Scientist: The target is a bacterial MoaD/ThiS family protein: MVKIRVAGIFSGLPMNELLEERYQAGDTPAALLGRLDKRKAVQRRFFSKVVKSGNGIFLLNGNRLELNDLKQKQLADGDEISVLSAIAGG

The starting nanobody, numbered sequentially along its chain, is: QVQLVESGGGSVQPGESLRLSCQASGRSFRSYHYAWYRQAPGKQRELVARIANDGKTGYGDSAWGRFTISRDNTRNTVYLQMTSLNVEDTAVYYCNGLRFRGSDPLDFDQYWGRGTQVTVSS

Colleague: All structures and binding effects here are computed, not measured.

Scientist: What do p.Gly102Pro and p.Phe108Tyr do in the binder's CDR3?

Colleague: Gly102 grazes target Ile87, and Phe108 rests against target Asn16. The predicted effect is negative, so the starting design stays. Tyr108 adds a hydrogen bond to Asn16, but Pro102 has no lasting contact. Proline may restrict the loop enough to outweigh that bond.

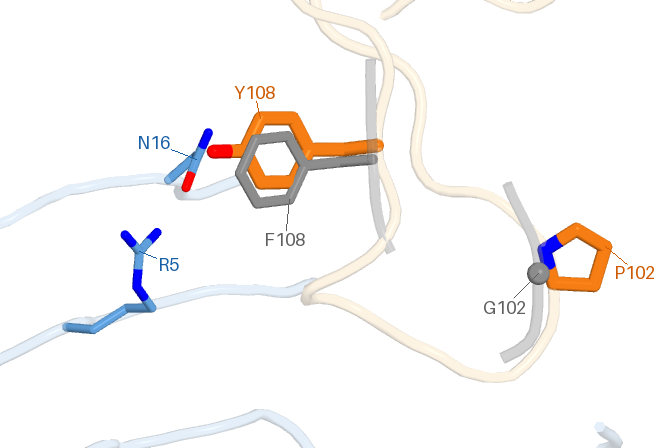
Substitutions p.Phe108Tyr and p.Gly102Pro, with old side chains gray, new ones orange, and target Arg5 and Asn16 blue. The close-ups each come from a single predicted structure, whose polar contacts are dashed; the text follows the consensus of the predictions, so the two can differ.

Scientist: What about p.Arg50Lys and p.Ala52Asn in CDR2, with p.Leu98Ala in CDR3?

Colleague: Arg50 lies against target Leu13, hydrogen-bonds to the Pro14 backbone and forms a salt bridge with Glu17. Ala52 skims target Gly12 and Pro14, while Leu98 meets Asn16. The calculation strongly disfavors this variant and finds no reliable binding arrangement. Crowding at 52 or lost packing at 98 could contribute.

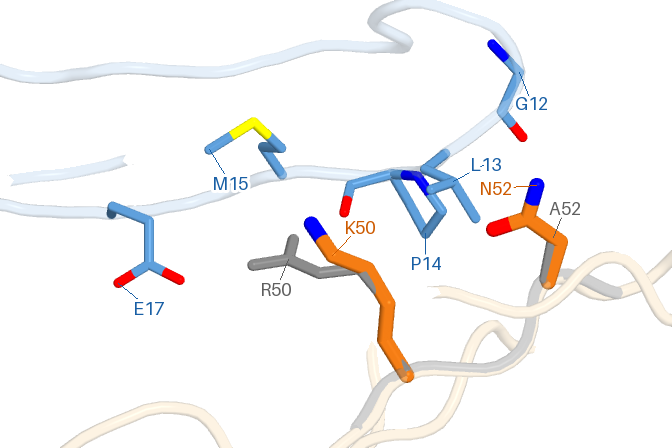
Substitutions p.Arg50Lys and p.Ala52Asn, overlaid on the earlier pose, with target Gly12, Leu13, Pro14 and Glu17.

Scientist: And p.Arg50Lys with p.Gln110Glu?

Colleague: Arg50 has those same contacts, and Gln110 in CDR3 hydrogen-bonds to target Asn16. This is a better predicted binder and becomes the best design so far. Lys50 loses the salt bridge but keeps the backbone bond and nestles against both Leu13 and Pro14. Glu110 still bonds to Asn16, perhaps more effectively as a charged acceptor. Binder Phe100 and Pro105 trade target Ile87 for Ala88, which also gains a backbone bond to binder Ser103. Neither substitution can be credited alone.

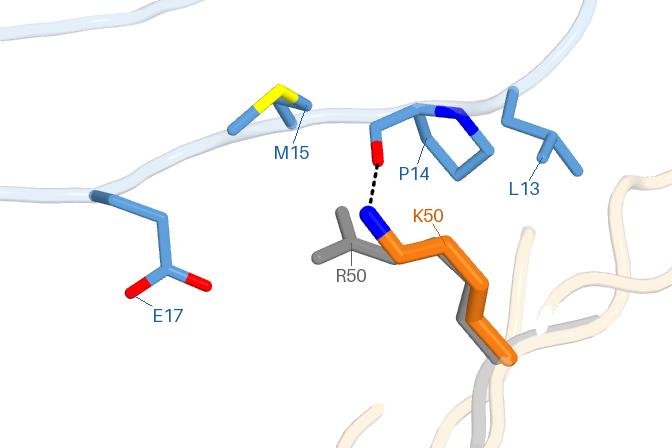
Substitution p.Arg50Lys with target Leu13, Pro14, Met15 and Glu17.

Scientist: From that design, what follows from p.Phe100Ser and p.Glu110Asp?

Colleague: Phe100 in CDR3 covers target Gly8, Ile9 and Ala88, and Glu110 bonds to Asn16. The predicted effect is strongly negative, leaving the binder's placement uncertain. Serine gives up a broad nonpolar surface, and the shorter aspartate may struggle to reach Asn16.

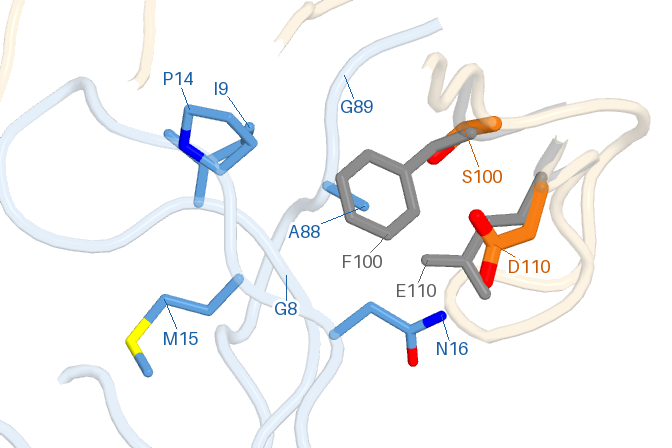
Substitutions p.Phe100Ser and p.Glu110Asp, overlaid on the earlier pose, with target Gly8, Ile9, Asn16 and Ala88.

Scientist: How do p.Phe100Gln, p.Gly102Pro and p.Ser103Lys fare?

Colleague: Phe100 sits on target Gly8, Ile9 and Ala88. Gly102 brushes the target's tail, Ala88 to Gly90, and Ser103 shares a backbone hydrogen bond with Ala88. This is a much poorer predicted binder, with no dependable model of the complex. A polar amide may suit the nonpolar patch badly, and proline could distort the neighbouring backbone.

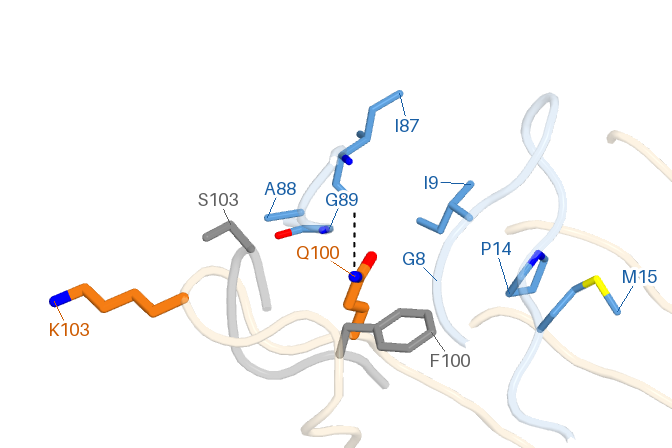
Substitutions p.Phe100Gln and p.Ser103Lys with target Gly8, Ile9, Ile87 and Ala88.

Scientist: What of p.Lys56Ile, p.Phe100Ile and p.Gly102Tyr?

Colleague: Lys56 in CDR2 leans on target Gly12 and Leu13, Phe100 occupies its patch, and Gly102 skirts the tail. The combination is heavily disfavored by the calculation, and its contacts are unresolved. Isoleucine is hydrophobic, but its branched shape may not replace a flat ring at 100.

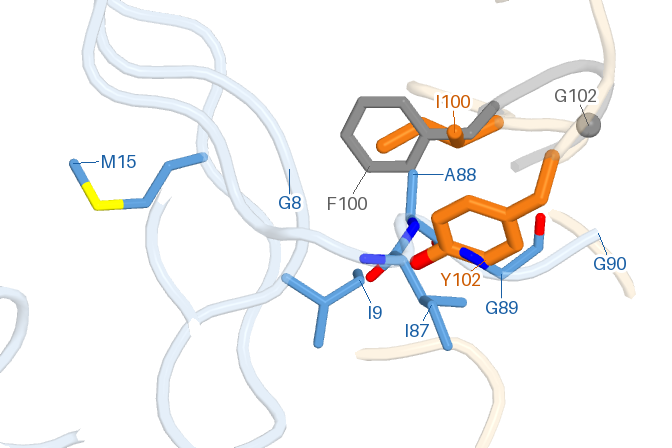
Substitutions p.Phe100Ile and p.Gly102Tyr, overlaid on the earlier pose, with target Gly8, Ile9 and Ile87 to Gly90.

Scientist: And p.Leu98Met with p.Gly102Val?

Colleague: Leu98 contacts target Asn16, while Gly102 lightly meets the tail. The variant is a far poorer predicted binder and has no trustworthy placement, even with Phe100 intact. Flexible methionine may fit less snugly, or valine may prevent a bend that glycine allows.

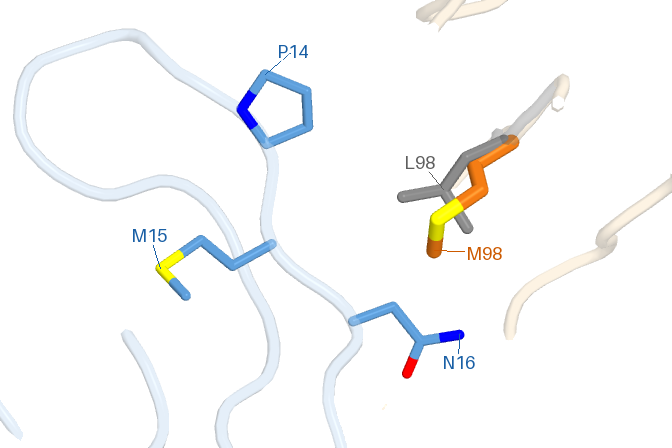
Substitution p.Leu98Met, overlaid on the earlier pose, with target Pro14, Met15 and Asn16.

Scientist: What happens with p.Ala52Gly, p.Phe100Ile and p.Phe108Leu?

Colleague: Ala52 just reaches target Gly12 and Pro14, Phe100 covers the Gly8 and Ile9 patch, and Phe108 lies on Asn16. The predicted effect is sharply negative, with no clear docking geometry. All three side chains shrink, so lost packing is a plausible cause.

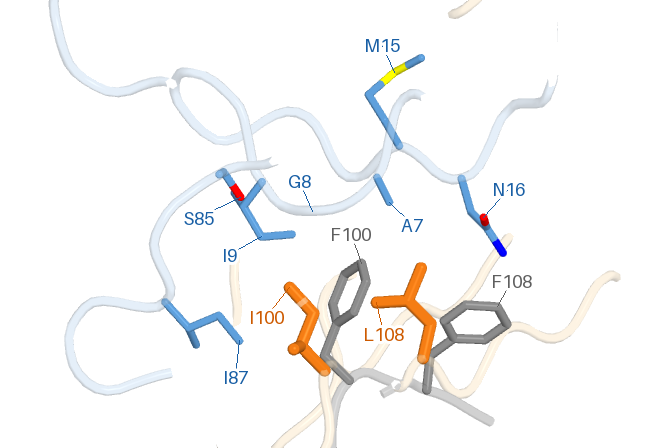
Substitutions p.Phe100Ile and p.Phe108Leu with target Gly8, Ile9, Asn16 and Ile87.

Scientist: How about p.Phe100Leu with p.Phe108Asp?

Colleague: The first ring touches target Gly8, Ile9 and Ala88, the second Asn16. Replacing them this way is strongly disfavored by the calculation, and no firm contacts can be assigned. Leucine may cover too little surface, and partly burying aspartate's charge could be costly.

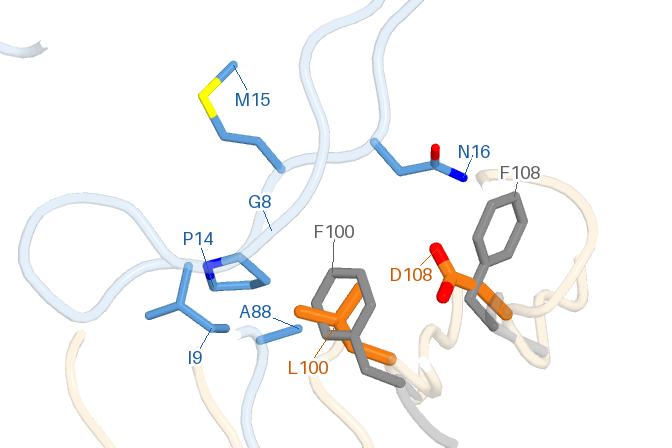
Substitutions p.Phe100Leu and p.Phe108Asp, overlaid on the earlier pose, with target Gly8, Ile9, Asn16 and Ala88.

Scientist: And p.Thr57Val with p.Phe100Val?

Colleague: Thr57 in CDR2 has only marginal contact with target Leu13, whereas Phe100 presses against its patch. A much poorer predicted binder results, without a convincing bound structure. Valine is about threonine's size, so losing the ring seems the likelier cause.

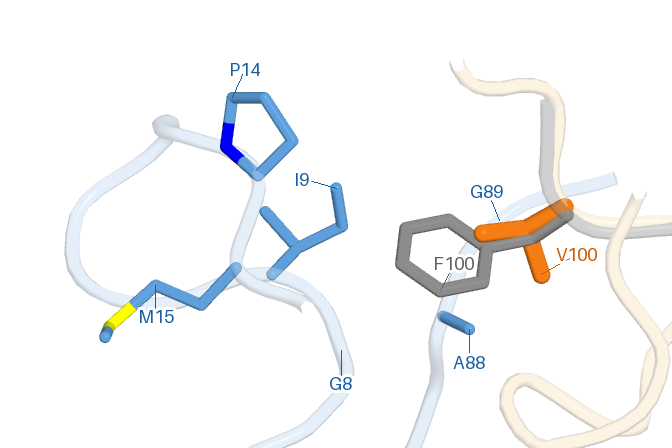
Substitution p.Phe100Val, overlaid on the earlier pose, with target Gly8, Ile9 and Ala88.

Scientist: What if p.Phe100Leu comes with p.Phe108Ile?

Colleague: These rings again start against the target's Gly8 and Ile9 patch and Asn16, respectively. The predicted effect is very negative, and the binding mode is uncertain. Both replacements are nonpolar, suggesting that hydrophobicity without the matching shape is insufficient.

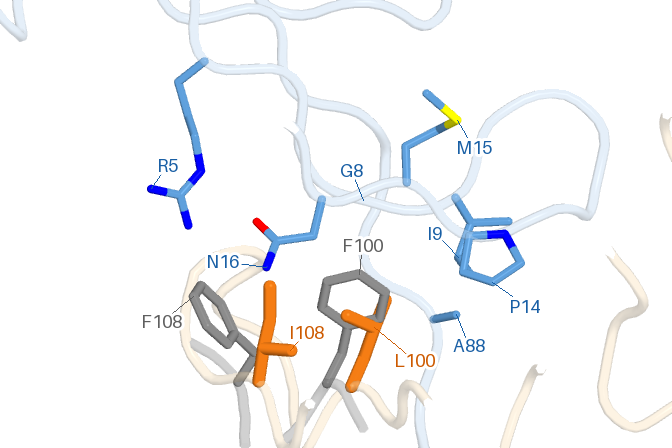
Substitutions p.Phe100Leu and p.Phe108Ile with target Arg5, Gly8, Ile9 and Asn16.

Scientist: What do p.Gly58Leu and p.Gly102Ala do?

Colleague: Gly58 in CDR2 grazes target Leu13, and Gly102 the tail. The calculation disfavors this variant by a wide margin. Yet Leu58 settles against Leu13, Ala102 makes a backbone bond to target Gly89, binder Lys50 pairs with target Glu17, and Phe100 reaches target Pro14. Lys50 loses Leu13, and binder Leu106 loses target Arg5. These contacts don't explain so large a drop.

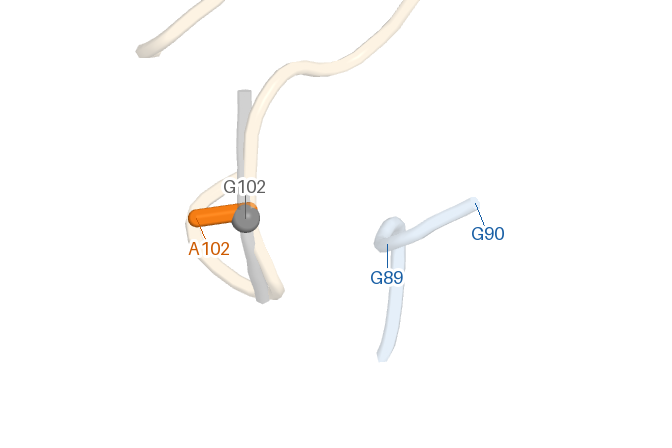
Substitution p.Gly102Ala with target Gly89 and Gly90.

Scientist: And p.Asp54Ser with p.Lys56Leu, both in CDR2?

Colleague: Asp54 has no persistent target contact, and Lys56 lies across target Gly12 and Leu13. The predicted effect is positive, so both substitutions join the best design so far. Ser54 also lacks a steady partner, while Leu56 keeps lysine's contacts. Leucine plausibly suits that nonpolar spot better, though removing the charge at 54 may also matter.

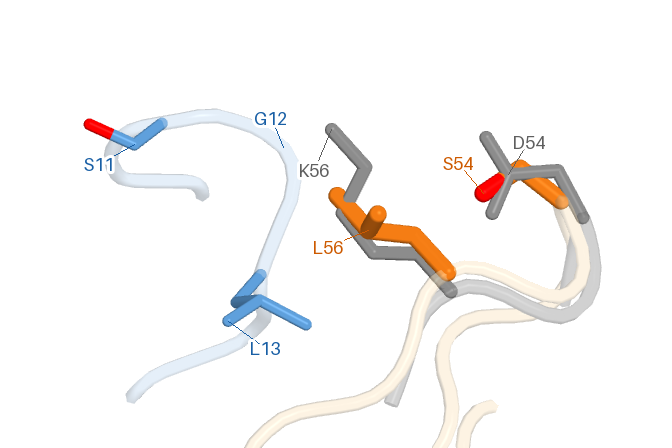
Substitutions p.Lys56Leu and p.Asp54Ser with target Ser11, Gly12 and Leu13.

Scientist: How do p.Tyr34Phe, p.Asp104Asn and p.Phe108His fare?

Colleague: Tyr34 in CDR1 makes no regular target contact. In CDR3, Asp104 brushes target Ala88 and Phe108 rests on Asn16. The variant is favored by the calculation, and all three carry forward. Phe34 and Asn104 have no stable target partners, while His108 both lies against Asn16 and hydrogen-bonds to it. Binder Phe100 and Ser103 switch from Ala88 to target Ile87, and Pro105 gains target Gly8. A polar ring may suit Asn16, but tyrosine also bonded there in a disfavored variant, so the bond alone guarantees nothing.

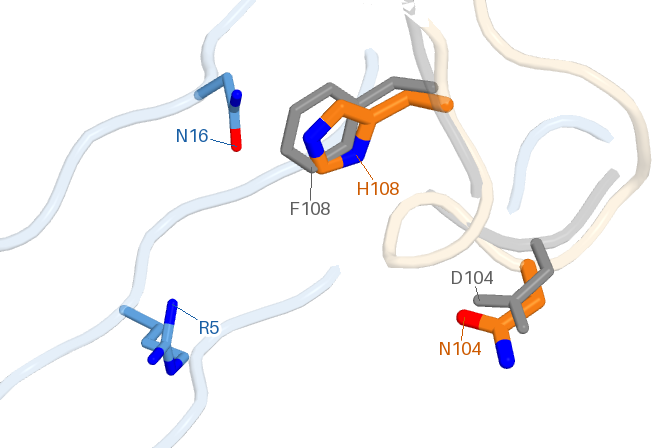
Substitutions p.Phe108His and p.Asp104Asn with target Arg5 and Asn16.

Scientist: What about p.Phe100Ile with p.Gly102Val?

Colleague: Phe100 now covers target Gly8, Ile9 and Ile87, and Gly102 skims Ile87. This is a far poorer predicted binder. Ile100 touches target Gly8 and Pro14, and Val102 meets Ala88 and Gly89. Binder Ser103 and Pro105 both let go of Ile87, suggesting that the new tail contacts cannot make up for the loop's lost hold on Ile9 and Ile87.

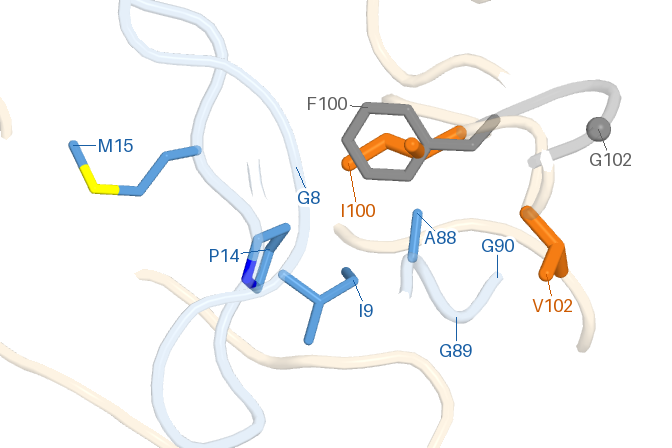
Substitutions p.Phe100Ile and p.Gly102Val with target Gly8, Ile9, Pro14, Ala88 and Gly89.

Scientist: And p.Gly102Leu with p.Glu110Lys?

Colleague: Gly102 lightly touches target Ile87, and Glu110 hydrogen-bonds to Asn16. Here the predicted effect is strongly negative. Leu102 still only grazes Ile87, Lys110 scarcely reaches Asn16, and binder Ser103 loses its backbone bond to Ile87. The missing hydrogen bonds probably contribute.

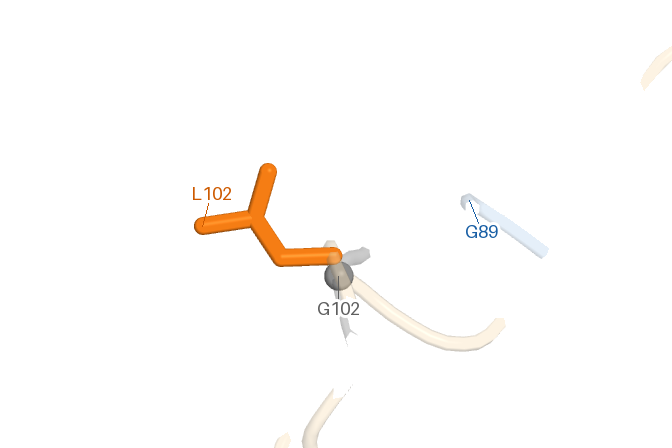
Substitution p.Gly102Leu with target Gly89.

Scientist: Which design is best overall?

Colleague: The one carrying p.Tyr34Phe, p.Arg50Lys, p.Asp54Ser, p.Lys56Leu, p.Asp104Asn, p.Phe108His and p.Gln110Glu. It is a far better predicted binder than the start, with a confidently modelled interface. Its sequence is: QVQLVESGGGSVQPGESLRLSCQASGRSFRSYHFAWYRQAPGKQRELVAKIANSGLTGYGDSAWGRFTISRDNTRNTVYLQMTSLNVEDTAVYYCNGLRFRGSNPLDHDEYWGRGTQVTVSS

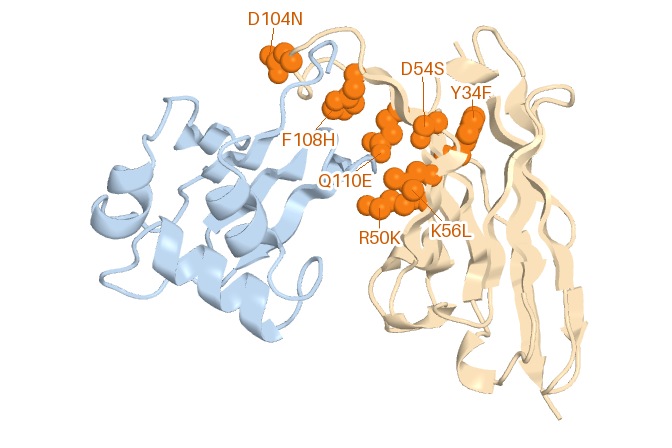
The whole final complex, with the target pale blue, the binder pale orange, and side chains that differ from the start as orange spheres.

Scientist: What does this target want from a binder?

Colleague: The predictions favor a CDR3 that fits the target's nonpolar surface: an aromatic Phe100 over Gly8, Ile9 and Ile87, Pro105 and Leu106 against Leu84, and the Ser103 backbone bonded to Ile87. Around target Asn16, they favor Leu98 for packing, with His108 and Glu110 for hydrogen bonds.

Along target Gly12 to Pro14, the favored binder offers His33, a nonpolar Leu56, and Lys50 donating a hydrogen bond to the backbone. In the framework, Tyr37 bonds to target Glu17, and Asp61 forms a salt bridge with target Lys40.

The calculation disfavors every variant that replaces binder Phe100, Gly102, Leu98 or Gly58, and those that shorten Glu110 or reverse its charge. Those substitutions always come with others, so individual blame is uncertain, but the most consistent predicted preference is to keep the ring at 100 and the flexible glycine at 102.